Client: The target is the toxin ParE1/3/4 from Pseudomonadota: MILLSPDAVEDVERLRLFLDQHSPVAAQRALASIWRAIERLEEFPDLGMQTEDAELRQIVVRFGASGYIVRYAVLAEARDILITRTAARPARRTSERSQ

The starting minibinder is: SYSEVVSKLKKLFVPIYKRKLKNKKLDQKTLKELKKDLKKAFKKFKKENPGFSEKDMEKAFKTLSPSIILQFELKIASQ

A model of the two together, with the target as the first chain:
Amino acid sequence: MILLSPDAVEDVERLRLFLDQHSPVAAQRALASIWRAIERLEEFPDLGMQTEDAELRQIVVRFGASGYIVRYAVLAEARDILITRTAARPARRTSERSQ
Amino acid sequence: SYSEVVSKLKKLFVPIYKRKLKNKKLDQKTLKELKKDLKKAFKKFKKENPGFSEKDMEKAFKTLSPSIILQFELKIASQ
């Protein structure tokens, strides 16, 4: 099962409101992409890259030139996925972000 | 314990959520019905589980319900 923390719920709602102000169509597409990526974690919990915290993984969901980070933990009970935080990133080349 | 409360409440809420997903049209009306069904189920859960702490049951509801509601909203957007 997918669980979102209170912080993650707030993060996604903030993104929705921001995108709706600019383009409702783009907001709908971005939210759909984010949700599909989160759903894949239920089948493939190890898809995300391990972070510096051994208990946390993350994936990057792309929409347009931007990326959206989904940070999660795999819980022992029923392999539930706990989404702990999400965050948008500025549009930038991937190589400028590494290291 | 709190984790037991969360586990039991989750087991109650998952079938409600899955039944709503089977509707032919997922929209704001079905979302309002989902919210109502979760609240009704939580009231019944409290009555049937007098051994659990009221604070724990309220905390579990305030954690699980917004998560399930947001997931349904995201499902609407993904159609």

Consultant: Every structure and outcome here reflects a computed prediction, not a laboratory measurement.

Client: The first step is Q71A/E73F. The binder's Gln71 hydrogen-bonds to the target's Ile2 backbone and rests against Ile2, Leu4 and Trp35, while Glu73 sits near the target's like-charged Glu13.

Consultant: Predicted affinity decreases sharply, and no reliable binding position emerges. Losing the glutamine's contacts is a plausible cause, but the two replacements cannot be judged separately.

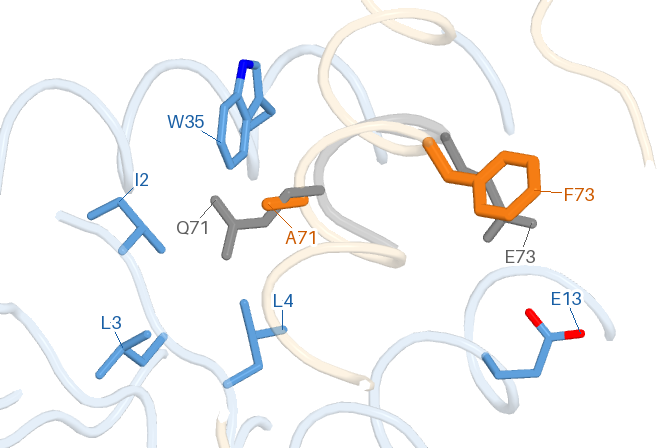
Q71A/E73F, with old side chains gray, new ones orange, and target Ile2, Leu4, Glu13 and Trp35 blue. In every panel, a dashed line is a polar contact in that particular model; only those that persist from model to model count as bonds in the text.

Client: What about I68V? Ile68, in the binder's third helix, touches target Met1.

Consultant: It ranks lower. Valine keeps no consistent target contact, probably because it is one carbon smaller.

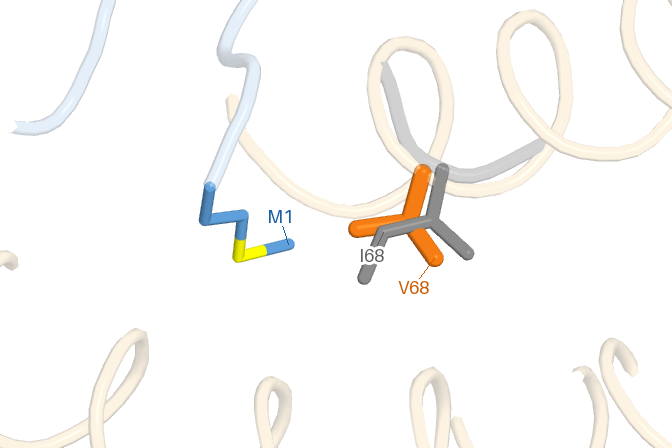
I68V beside target Met1.

Client: And L70A? Leu70 lies against the target's Val9 and Val12.

Consultant: This is a poorer predicted binder. Ala70 reaches only Val9. The binder's Leu74 picks up Val12, but that apparently cannot make up for the lost hydrophobic surface.

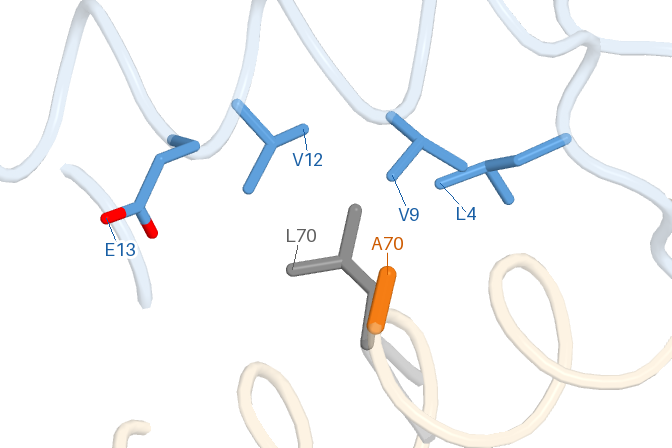
L70A with target Leu4, Val9, Val12 and Glu13.

Client: Next is S67I. Ser67 sits against target Leu4 and hydrogen-bonds to its backbone.

Consultant: It is predicted to bind far worse, with no dependable placement on the target. Isoleucine lacks the bonding hydroxyl, and its bulk may crowd the target's strand.

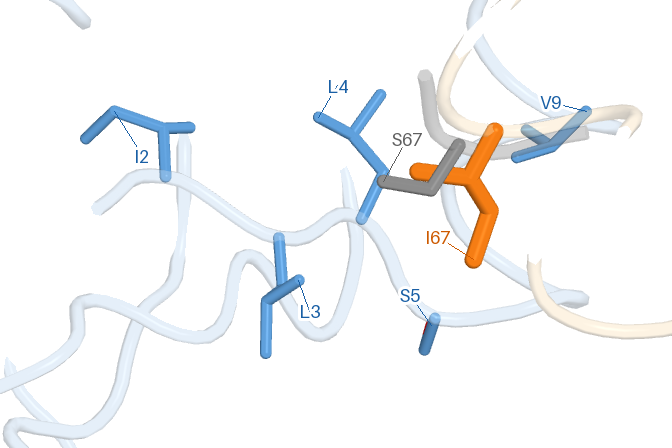
S67I with target Ile2, Leu3, Leu4, Ser5 and Val9.

Client: How does L74Y fare? Leu74 contacts the target's Leu31 and Trp35.

Consultant: Predicted affinity decreases. Tyrosine keeps both partners, but the binder's Gln71 loses touch with target Leu4, suggesting that the larger ring disturbs nearby packing.

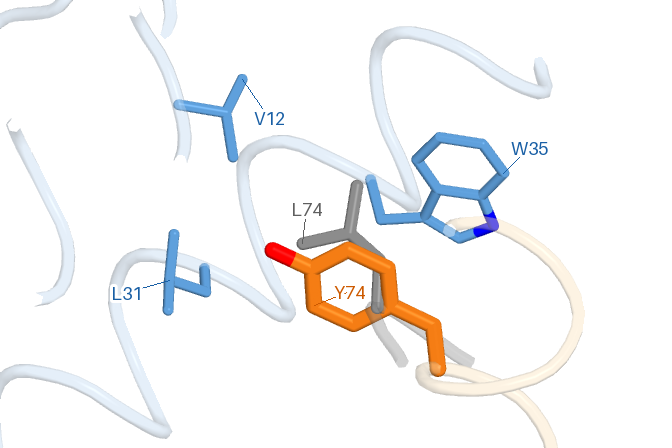
L74Y among target Val12, Leu31 and Trp35.

Client: Then Y17N/L70E. Tyr17, in the binder's first helix, grazes target Trp35, and Leu70 covers target Val9 and Val12.

Consultant: The ranking is about the same, so the starting design remains the template. Asn17 has no lasting contact. Glu70 keeps both valines, reaches target Leu4 and Glu13, and forms a salt bridge with Arg16. Binder Leu74 and Ala77 also gain target Val12 and Leu31, respectively. Repulsion from Glu13, or losing the tyrosine, may cancel these gains.

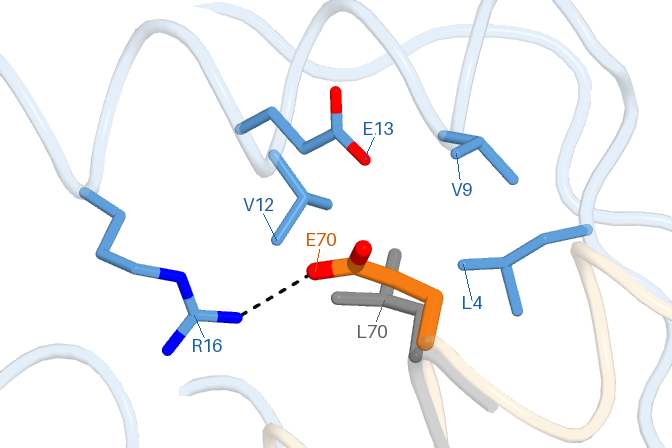
L70E with target Leu4, Val9, Val12, Glu13 and Arg16.

Client: What of L74I, at the leucine touching target Leu31 and Trp35?

Consultant: Predicted affinity is essentially unchanged, and the template stays. Ile74 keeps Trp35 but loses Leu31, while the binder's Ala77 gains a backbone hydrogen bond to target Gln28. An aliphatic side chain of equal size seems tolerated.

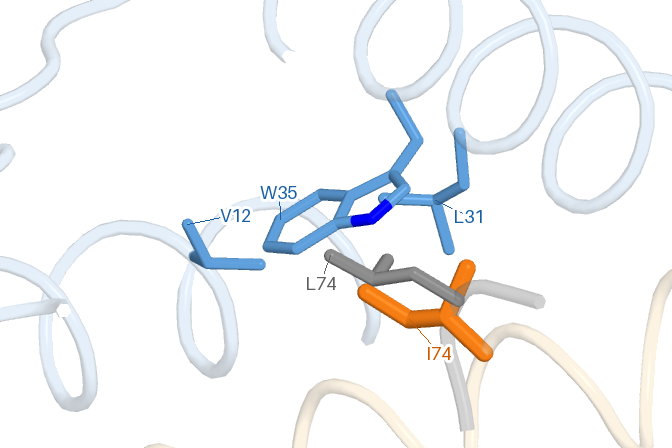
L74I among target Val12, Leu31 and Trp35.

Client: Now V14A/S78A. Val14 touches target Met1. Ser78 rests on target Ala32 and makes a backbone hydrogen bond with Arg36.

Consultant: This is expected to be a stronger binder, and it becomes the template. Ala78 keeps both contacts, Ala14 has no steady partner, and the binder's Lys10 gains a salt bridge to target Glu77. Alanine may suit the helix and the nonpolar Ala32 better than serine does, though this step isolates neither replacement.

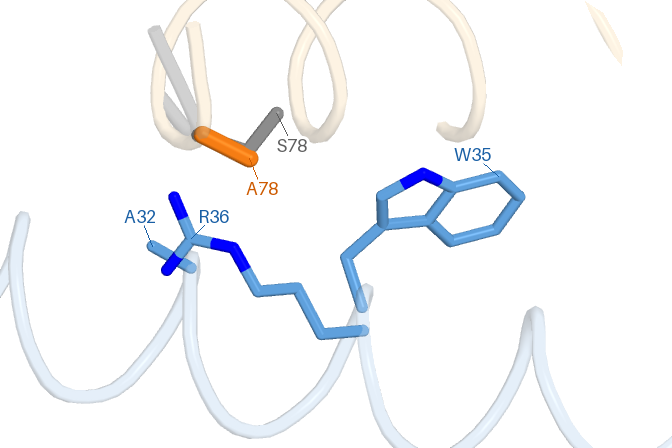
S78A with target Ala32, Trp35 and Arg36.

Client: And E73D/A78D? Glu73 is near target Glu13, and Ala78 meets target Ala32 and Arg36.

Consultant: It ranks lower, despite new salt bridges from Asp73 to target Arg16 and from Asp78 to Arg36. Asp78 loses the backbone hydrogen bond and approaches the target's Glu39, so repulsion and aspartate's low helix propensity may outweigh the bridges.

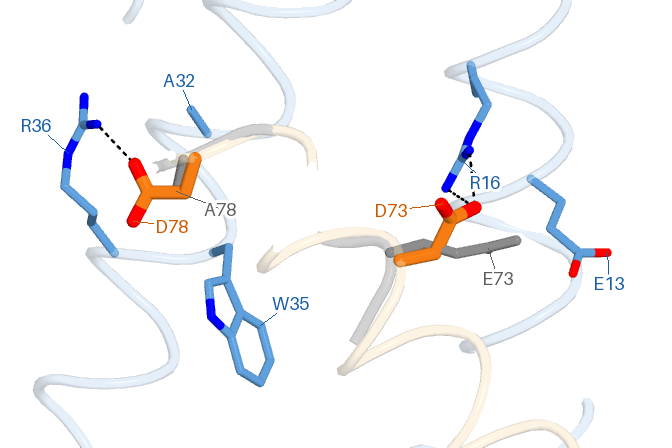
E73D/A78D with target Glu13, Arg16, Ala32 and Arg36.

Client: What does K75R do? Lys75 lies against target Trp35 and forms a salt bridge with Glu39.

Consultant: Predicted affinity increases, and Arg75 joins the template. Its partners are the same, while binder Ile68 loses target Met1, so the contacts alone do not explain the gain. Arginine's flat, charged end may fit the ring and the carboxylate better.

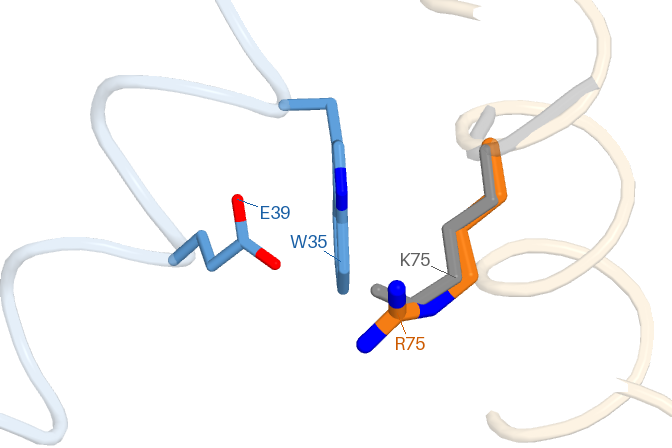
K75R beside target Trp35 and Glu39.

Client: Next, L64K. Leu64 only brushes target Leu3.

Consultant: This is a much poorer predicted binder. Lys64 makes no persistent target contact, and so small a loss does not explain the drop. Perhaps the leucine supports the binder's own fold.

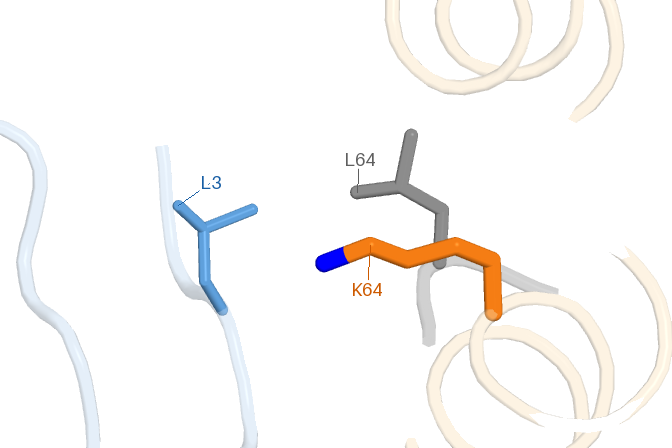
L64K beside target Leu3.

Client: How about P66L/L74E? Pro66 lightly touches target Val9, and Leu74 sits against target Leu31 and Trp35.

Consultant: It ranks far lower, and no trustworthy complex is predicted. Burying a charge in that hydrophobic patch is probably costly, although replacing the proline could also alter the helix.

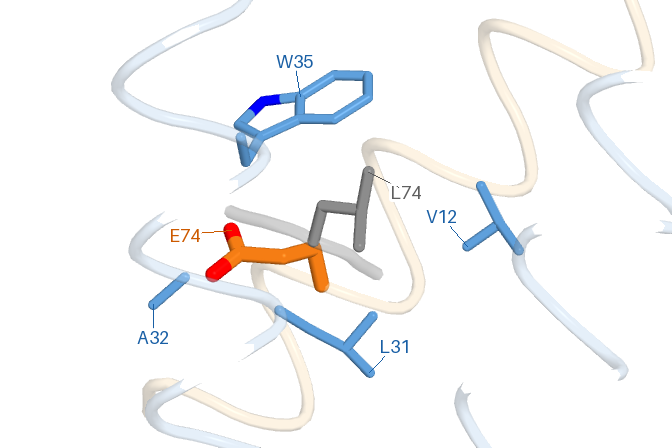
L74E with target Val12, Leu31, Ala32 and Trp35.

Client: Then A78S, restoring serine where Ala78 contacts target Ala32 and hydrogen-bonds through the backbone with Arg36.

Consultant: It is predicted to bind much worse. Ser78 merely skims target Ala32, Trp35 and Arg36, and the hydrogen bond disappears, though binder Ile68 regains target Met1. This isolates a preference for alanine in the current template, probably because it seats the helix more closely.

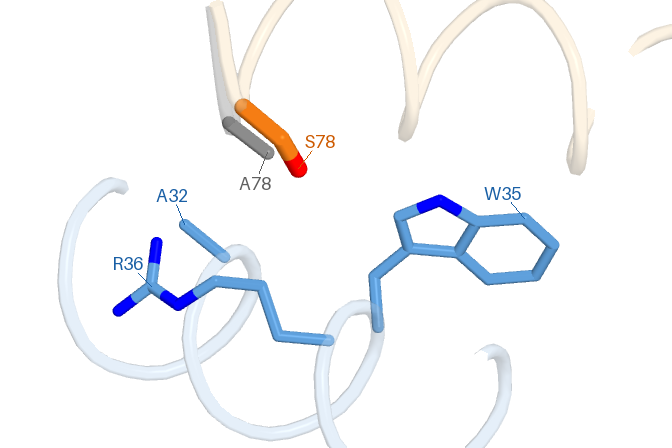
A78S with target Ala32, Trp35 and Arg36.

Client: And R75I? Arg75 leans on target Trp35 and pairs with Glu39.

Consultant: That is expected to be a weaker binder. Isoleucine still touches Trp35 but cannot form the salt bridge, which suggests that the positive charge matters.

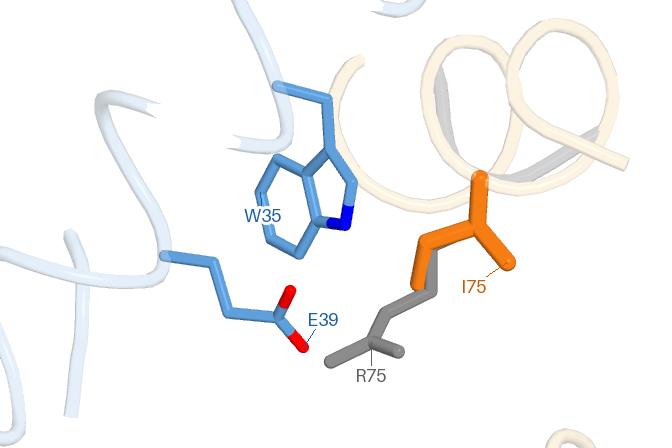
R75I beside target Trp35 and Glu39.

Client: What about A77I? Ala77 makes only faint contact with the target's Gln28, Leu31 and Ala32.

Consultant: It ranks higher and becomes the template. Ile77 settles against all three, binder Leu74 gains target Val12, and Ile68 recovers target Met1. The larger hydrophobic side chain likely fills space that alanine leaves open.

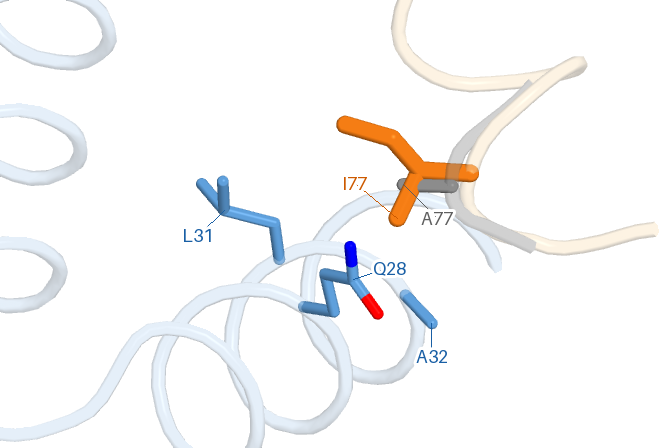
A77I with target Gln28, Leu31 and Ala32.

Client: Now I77F, replacing the isoleucine that lies on those three target residues.

Consultant: Predicted affinity decreases. Phe77 keeps target Gln28 and Leu31 and reaches Arg16, but loses Ala32. The ring may be too long to sit in the same spot.

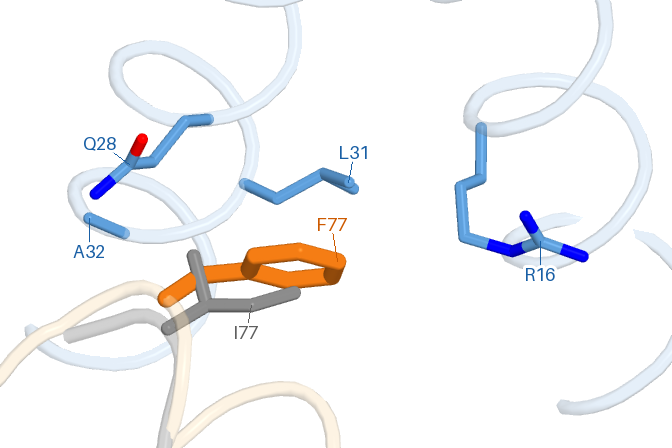
I77F with target Arg16, Gln28, Leu31 and Ala32.

Client: And Y17K/I77L? Tyr17 grazes target Trp35, while Ile77 covers target Gln28, Leu31 and Ala32.

Consultant: It is predicted to bind worse. Lys17 just brushes target Met1 and Ile2, and Leu77 keeps Gln28 and Leu31 but misses Ala32, as phenylalanine does. Isoleucine's shape may fit better, though Y17K could contribute.

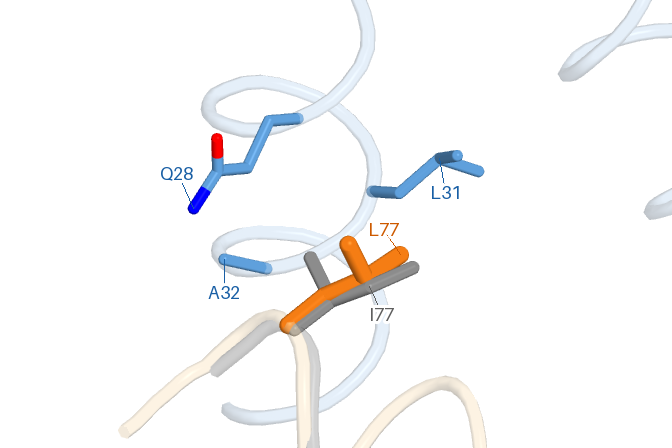
I77L with target Gln28, Leu31 and Ala32.

Client: Which design ranks highest overall?

Consultant: The template carrying V14A/K75R/A77I/S78A, a far better predicted binder than the starting design: SYSEVVSKLKKLFAPIYKRKLKNKKLDQKTLKELKKDLKKAFKKFKKENPGFSEKDMEKAFKTLSPSIILQFELRIIAQ

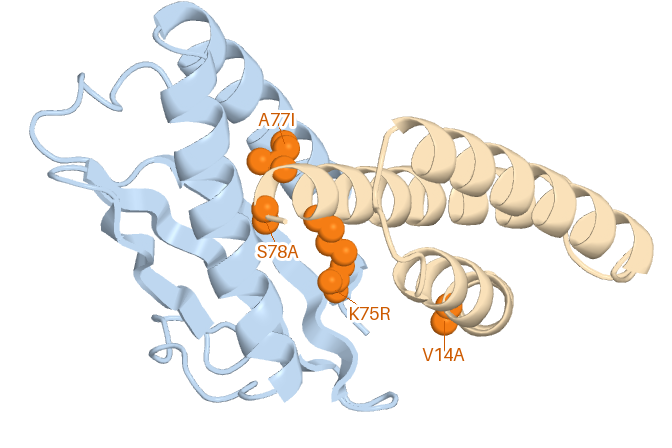
The final complex, with the target pale blue, the binder pale orange and the changed side chains as orange spheres.

Client: So what does this target want from a binder?

Consultant: The predictions favor an interface carried by the binder's third helix. Small, polar Ser67 and the longer Gln71 hydrogen-bond to the target's strand backbone at Leu4 and Ile2. Aliphatic side chains cover the hydrophobic surface: Ile68 on target Met1, Leu70 on Val9 and Val12, and leucine or isoleucine at 74 on Trp35. Further along, the favored residues are arginine at 75 for target Trp35 and Glu39, isoleucine at 77 for Gln28, Leu31 and Ala32, and alanine at 78 against Ala32.

The first helix adds contacts in the final model: Lys10 pairs with target Glu77 and Asp80, Ser7 hydrogen-bonds to Glu77, and Ala14 touches target Met1.

The predictions argue against shrinking binder positions 68 or 70, placing aromatic rings at 74 or 77, or removing the charge at 75. Lysine at 64, isoleucine at 67 and serine at 78 are especially disfavored. Acidic residues at 74 or 78 and the loss of Gln71 also look unfavorable, though that evidence comes only from paired replacements.